# Nanobody mutants against a Campylobacter YceI-like protein

A glutamate on a β-strand, with a tryptophan, a valine and a lysine nearby, marked the site that this nanobody faced on the YceI-like domain of a putative periplasmic protein from Campylobacter. Nothing was measured experimentally; all structures and binding effects were predicted by computation.

Target sequence: MRKFLLLLLFIGFAHADWMQLDKDHTNVGFVAKHLGIANVAGRFEDYDAAIDFNKTTNTIKSLEAVIKVSSINTQNRARDNNLTKEIFFDTKKVKSIVFKMTGDDRGVIYGDLRIKNITKPVKLNYIYNGVAQDDTGVTKYSFSFVGDIKRKDFDVGKDYPTALISDDVRIVIDVEASLRK

Starting nanobody: ELQLVESGGGLVQAGGSLTVSCAASGRIDDFYPMGWSRQAPGKERELVAGITISGRTEYADSVKGRFTISRDNAKNTLYLQMNSLKPEDTAMYYCAAREWGARVPTTADEYDYWGQGTQVTVSG

Folding the sequences together gives this model.
């Protein structure tokens, strides 16, 4: 009696084979100024992304990302806790920052960025850094995104003095990832 | 704890259409990649459709072109519109959600929350 072993049907949707992030070597960062003179760097530690990478052209075909805002780390716990409150990110109401790529042109990625309940178009400079193999033989790609936003456009500390936290915030993201197979 | 309650199942003739709904107890546009699965009698549960937090959708090959997943974030409700129904679509349909992520889950084990299901029966 031959049974077709019905494998767990499947499983996968075809698009599930995009990139795998290496979170030990990826940084989702930002920089703001304190007192107009000092750069204060921060990062988000919990995030996920769906990245469709074209290995022939070393470009991003599509990108969607989510960032858990409560994972913010400015190396100051009191500040990090304060940034989750209503006047800043208000994480009780909206837990994630969301980015969806809408297009690209000549090394600039365009997308819709949502912070709190506000979605705005932004642009990020895309930088392909290279490809190498790690010590287990896995091929790793590295690329970066750099851009600028204004925090008050997203109601993040809208009335908070710009001298204490600049309105301009630089986005600095460095990725290491492998292709899913 | 996210609660999921499906509704809208029933009996429909082959070639017909039906929409099932899933009401969520919490905000679905912020945390939860969501999806639909189904289980026919004597068969294993299979993933049918998924939607990401940003709204990108994916479908099983067996339903692609016939089924549409969508959501209404204001009502915290997920939908599955099923067209051109076939007897082999007969199953218990389950709503599911993942705690958090950007990608549609590719296996049932990746979902954290499940509804109790709604029966869809397609008669020939």

Positions were counted sequentially along each chain, without an antibody numbering scheme. At the start, the nanobody's CDR2 met that glutamate, E64, while CDR1 lay against target K93 to S96 and R114, and CDR3 crossed the strands bearing target D48 and V66. Each mutant was compared with the parent sequence, meaning the best design up to that point.

## 1. Y to L at position 59

Changing Y to L at position 59, in CDR2, left predicted binding about the same. Both side chains only grazed target F13, so the ring probably contributed little. Elsewhere, binder T52 settled against target E64 while CDR1 lost some contact. The parent sequence was retained.

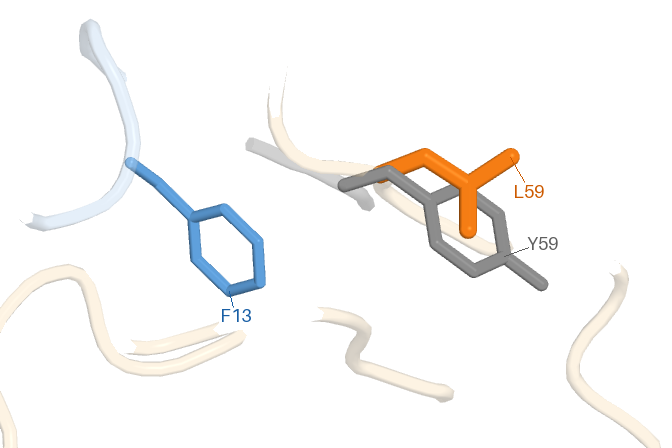
Y to L at position 59 near target F13, with the old side chain in gray, the new one in orange and the target in blue. Dashes in these pictures mark polar contacts in a single prediction; the text goes by what most predictions agree on, which may be fewer bonds.

## 2. A to L at position 102

With A to L at position 102, in CDR3, the nanobody was far less likely to bind, by the model. Alanine had rested against target D48 and A49, with a backbone hydrogen bond to D48. The mutant could not be placed reliably on the target and was dropped. Leucine may have been too bulky for so close an approach.

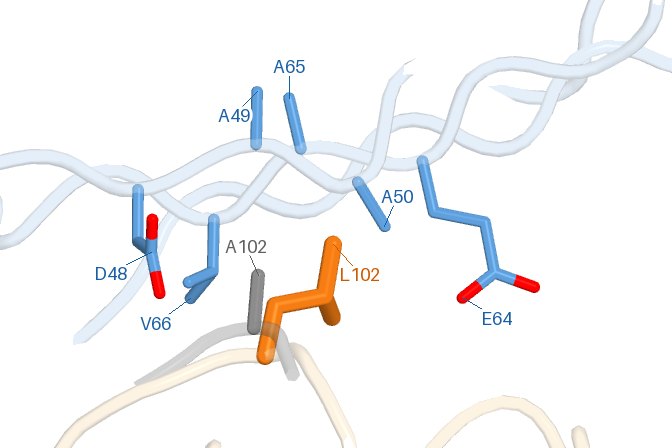
A to L at position 102, with target D48, A49, A50 and V66.

## 3. Y to G at position 59

The mutation Y to G at position 59 was predicted to be roughly neutral and was not kept. The faint contact with target F13 vanished, and binder F31 lost its packing against target K68 and K95. Together with the leucine result, this suggested that the side chain at 59 was dispensable.

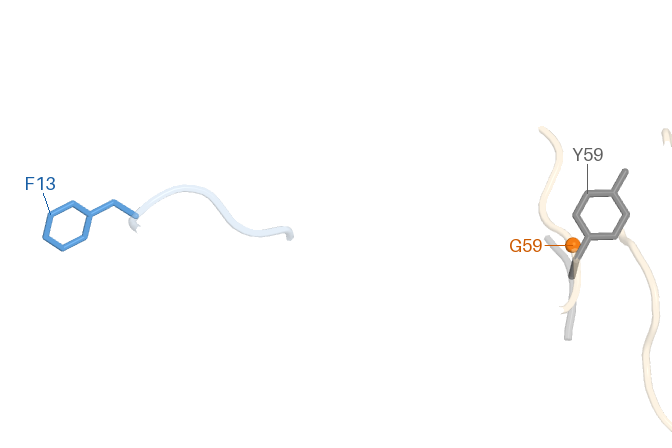
Y to G at position 59, with target F13.

## 4. A to H at position 102

The mutant carrying A to H at position 102 greatly underperformed in silico and was discarded. As with leucine, no dependable binding geometry emerged. The similar effect of a polar ring and an aliphatic branch pointed to a lack of room beside target D48 and A49, where alanine had fitted.

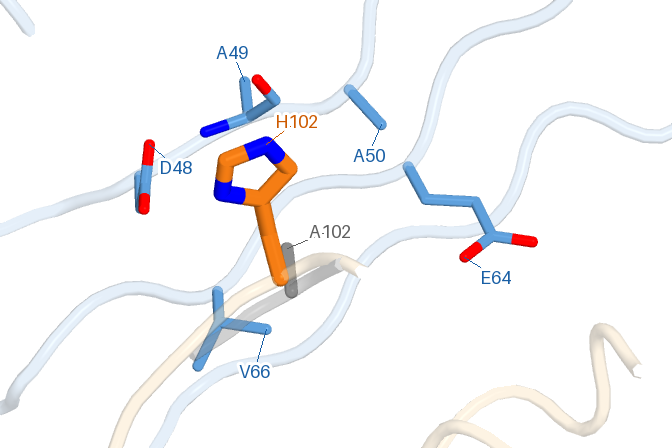
A to H at position 102, with target D48, A49, A50, E64 and V66.

## 5. R to T at position 56

Predicted binding was improved by R to T at position 56, in CDR2. Arginine had lain against target W18 and E64 and formed a salt bridge with the latter. Threonine instead hydrogen-bonded to both E64 and target K100. A short, neutral hydroxyl side chain plausibly suited this acid and base pair better than a long cation. Although CDR1 lost some hydrogen bonds, this mutant became the parent sequence.

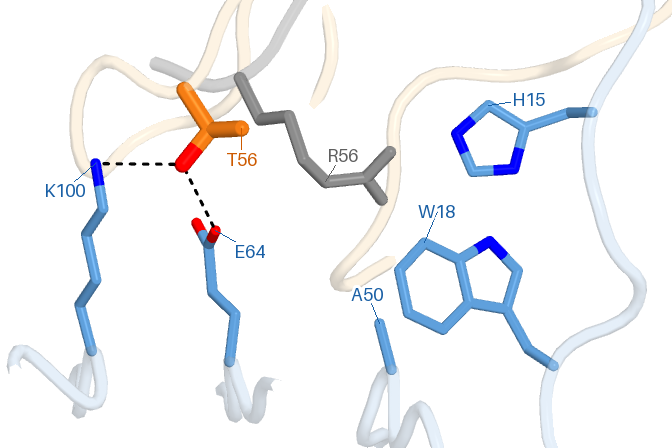
R to T at position 56, with target W18, E64 and K100.

## 6. W to I at position 100

After W to I at position 100, in CDR3, the nanobody was predicted to bind much more weakly. Tryptophan had spanned target Y47, V66, I67 and K68. Isoleucine touched D46, Y47 and K68 but missed V66 and I67, and binder T106 lost contact with target H15. The smaller, branched side chain apparently could not cover the strand surface as a flat ring did, and tryptophan stayed.

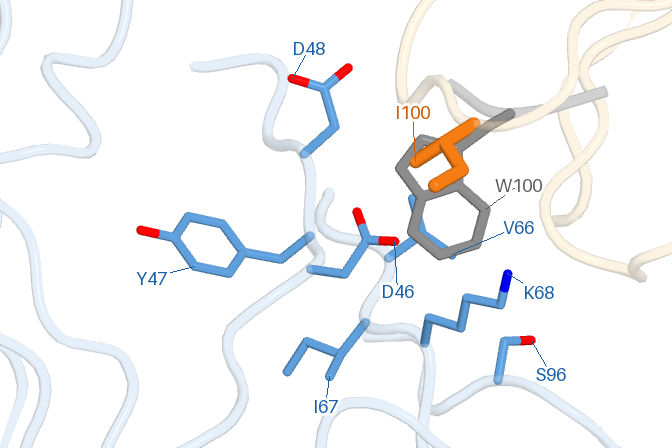
W to I at position 100, with target D46, Y47, V66, I67 and K68.

## 7. F to Y at position 31

In CDR1, F to Y at position 31 was predicted to be beneficial. Phenylalanine had no persistent target contact in the parent sequence, whereas tyrosine leaned on target K68 and K95. Its hydroxyl may have made the ring a better neighbour for these lysines. Binder D29 regained a backbone hydrogen bond to target R114, and binder R27 bonded to target N117, though it also neared the like charge of R114. The mutation was carried forward with T56.

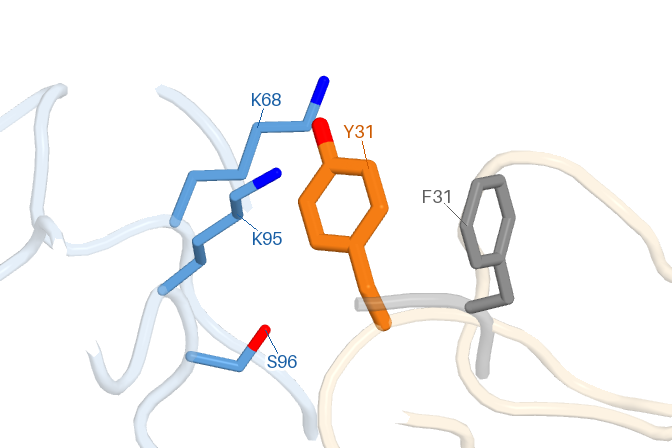
F to Y at position 31, with target K68, K95 and S96.

## 8. A to P at position 108

Replacing A with P at position 108, in CDR3, made little difference to predicted binding. Alanine had made no lasting contact and proline merely brushed target I11, consistent with a position on the rim of the interface. The parent sequence stood.

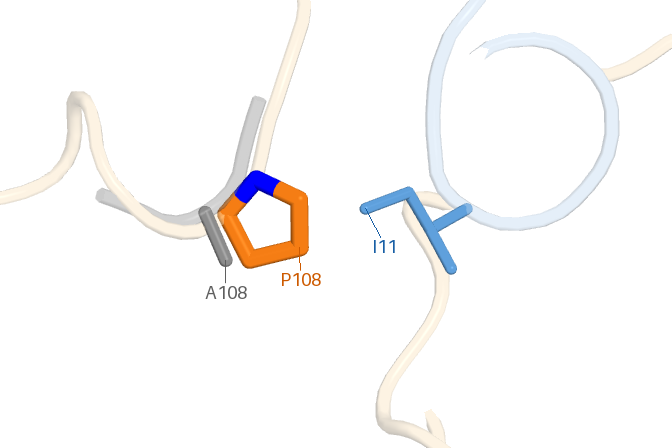
A to P at position 108, with target I11.

## 9. T to Y at position 107

The CDR3 mutant with T to Y at position 107 performed about as well as the parent sequence in silico. Threonine had not engaged the target, and even the much larger tyrosine only just reached target I11. Extra bulk at this edge seemed to add little and was not adopted.

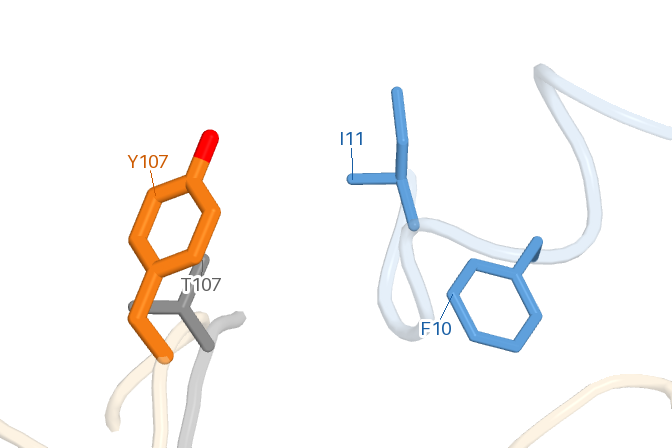
T to Y at position 107, with target F10 and I11.

## 10. D to T at position 29

Predicted binding was sharply reduced by D to T at position 29, in CDR1. The backbone hydrogen bond to target R114 disappeared and the nanobody shifted. Binder R27 lost its bond to target N117, and binder D30 its packing against target V94. Although aspartate had bonded through its backbone, its charge or shape may have held the loop in place near R114. It was retained.

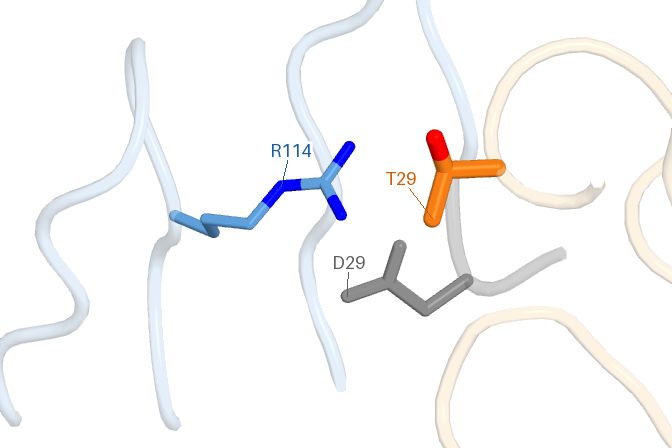
D to T at position 29, with target R114.

## 11. W to F at position 100

With W to F at position 100, predicted binding was essentially unchanged. Phenylalanine gave up tryptophan's contact with target D48 and hydrogen bond to target S96, but still covered Y47, V66, I67 and K68. Binder D30 and Y31 gained contacts with S96. Set beside isoleucine, this suggested that an aromatic face mattered more than the indole's hydrogen bond. The parent sequence kept tryptophan.

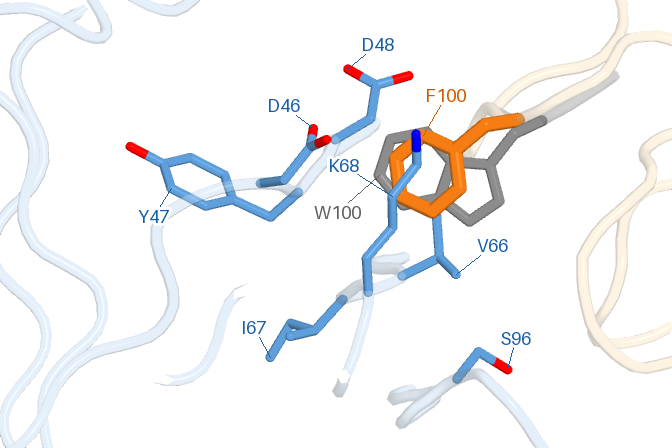
W to F at position 100, with target Y47, V66, I67, K68 and S96.

## 12. D to R at position 29

Changing D to R at position 29 was predicted to be strongly deleterious. Arginine found no stable partner, and the backbone bond to target R114 was again lost, as were bonds from binder R27 to target N117 and from binder D30 to the backbone of target S96. Repulsion from R114 may have contributed, but neutral threonine had also fared poorly, making loss of aspartate the simpler explanation. The mutant was set aside.

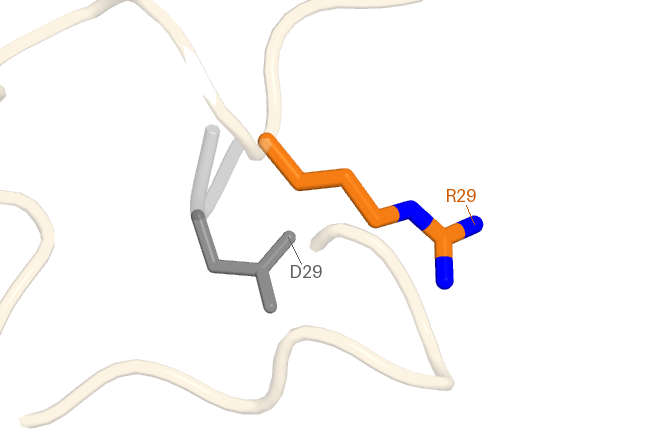
D to R at position 29, with the old binder overlaid on the new pose and no target residue near enough to draw.

## 13. S to R at position 54

By the model, S to R at position 54, in CDR2, made the nanobody much less likely to bind. Serine had hydrogen-bonded to target E64 and touched K100. Arginine lay along target V98 and K100 without bonding to E64, and binder I53 came away from target V66. It was probably too long for serine's role, and its charge may have been unwelcome beside K100. Serine remained.

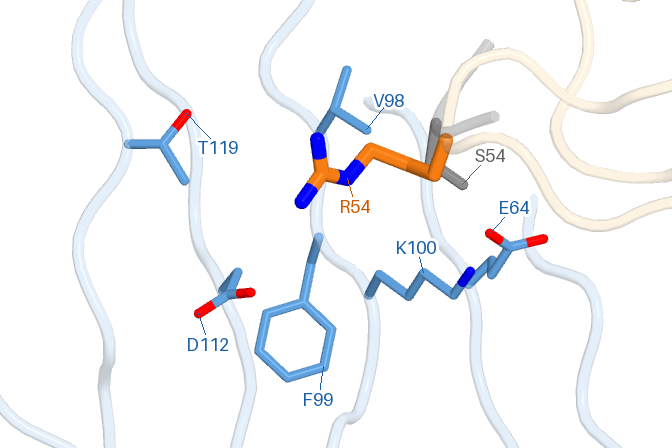
S to R at position 54, with target E64, V98 and K100.

## 14. G to V at position 101

The mutant with G to V at position 101, in CDR3, was predicted to bind more tightly. Like glycine, valine only skimmed target D48 and V66, so its own contacts did not explain the result. Binder D30 gained hydrogen bonds to target S96 and R114, binder W100 traded target Y47 and D48 for K95, and binder Y31 lost contact with target K68. Valine may have restricted the loop's flexibility. This mutant became the parent sequence.

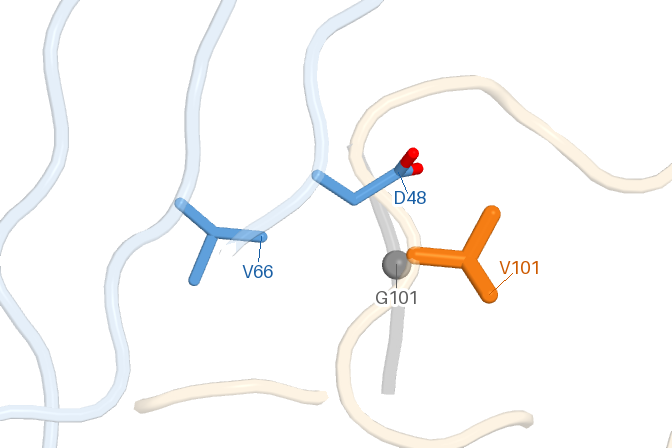
G to V at position 101, with target D48 and V66.

## 15. R to K at position 103

Exchanging R for K at position 103, in CDR3, was predicted to be about neutral. Both residues rested against target W18, suggesting that either long, positive side chain could serve beside its ring. The mutation was not carried forward.

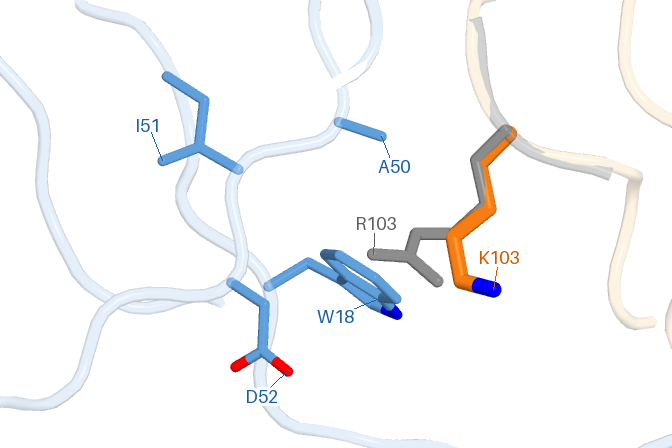
R to K at position 103, with target W18, A50, I51 and D52.

## The resulting design and the target's preferences

The best design combined F to Y at position 31, R to T at position 56 and G to V at position 101. It far outperformed the starting nanobody in silico, and its interface was predicted with confidence.

Final nanobody: ELQLVESGGGLVQAGGSLTVSCAASGRIDDYYPMGWSRQAPGKERELVAGITISGTTEYADSVKGRFTISRDNAKNTLYLQMNSLKPEDTAMYYCAAREWVARVPTTADEYDYWGQGTQVTVSG

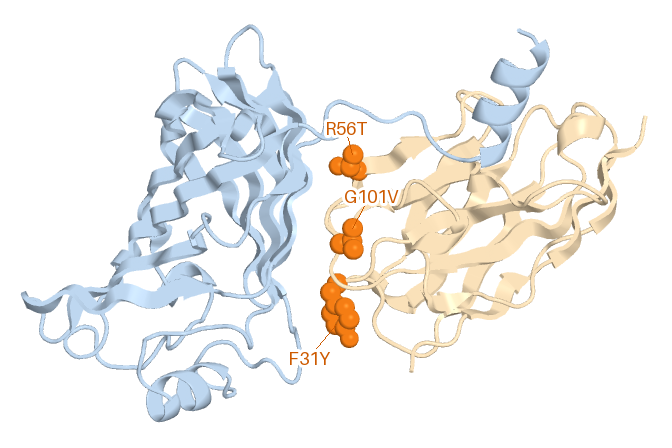
The whole final complex, with the target in pale blue, the binder in pale orange and the side chains that differ from the start as orange spheres.

In CDR2, the predictions favored short hydroxyl side chains around target E64: T52, S54 and T56 all hydrogen-bonded to it, and T56 also bonded to target K100. In CDR3, they favored an aromatic residue at 100 over target V66 and K68, valine over glycine at 101, and a small alanine at 102 against target D48 to A50. In CDR1, they favored aspartate at 29 near target R114 and tyrosine at 31 against target K95. Binder D30 formed a salt bridge with R114, and binder L47 and V104 gave target F13 hydrophobic cover, though these positions, like 52, were never varied.

The changes to avoid, by the model, were bulk at 102, isoleucine in place of the ring at 100, arginine at 54 or 56, and loss of aspartate at 29. The mutations tried at 59, 103, 107 and 108 were tolerated but offered no clear predicted gain.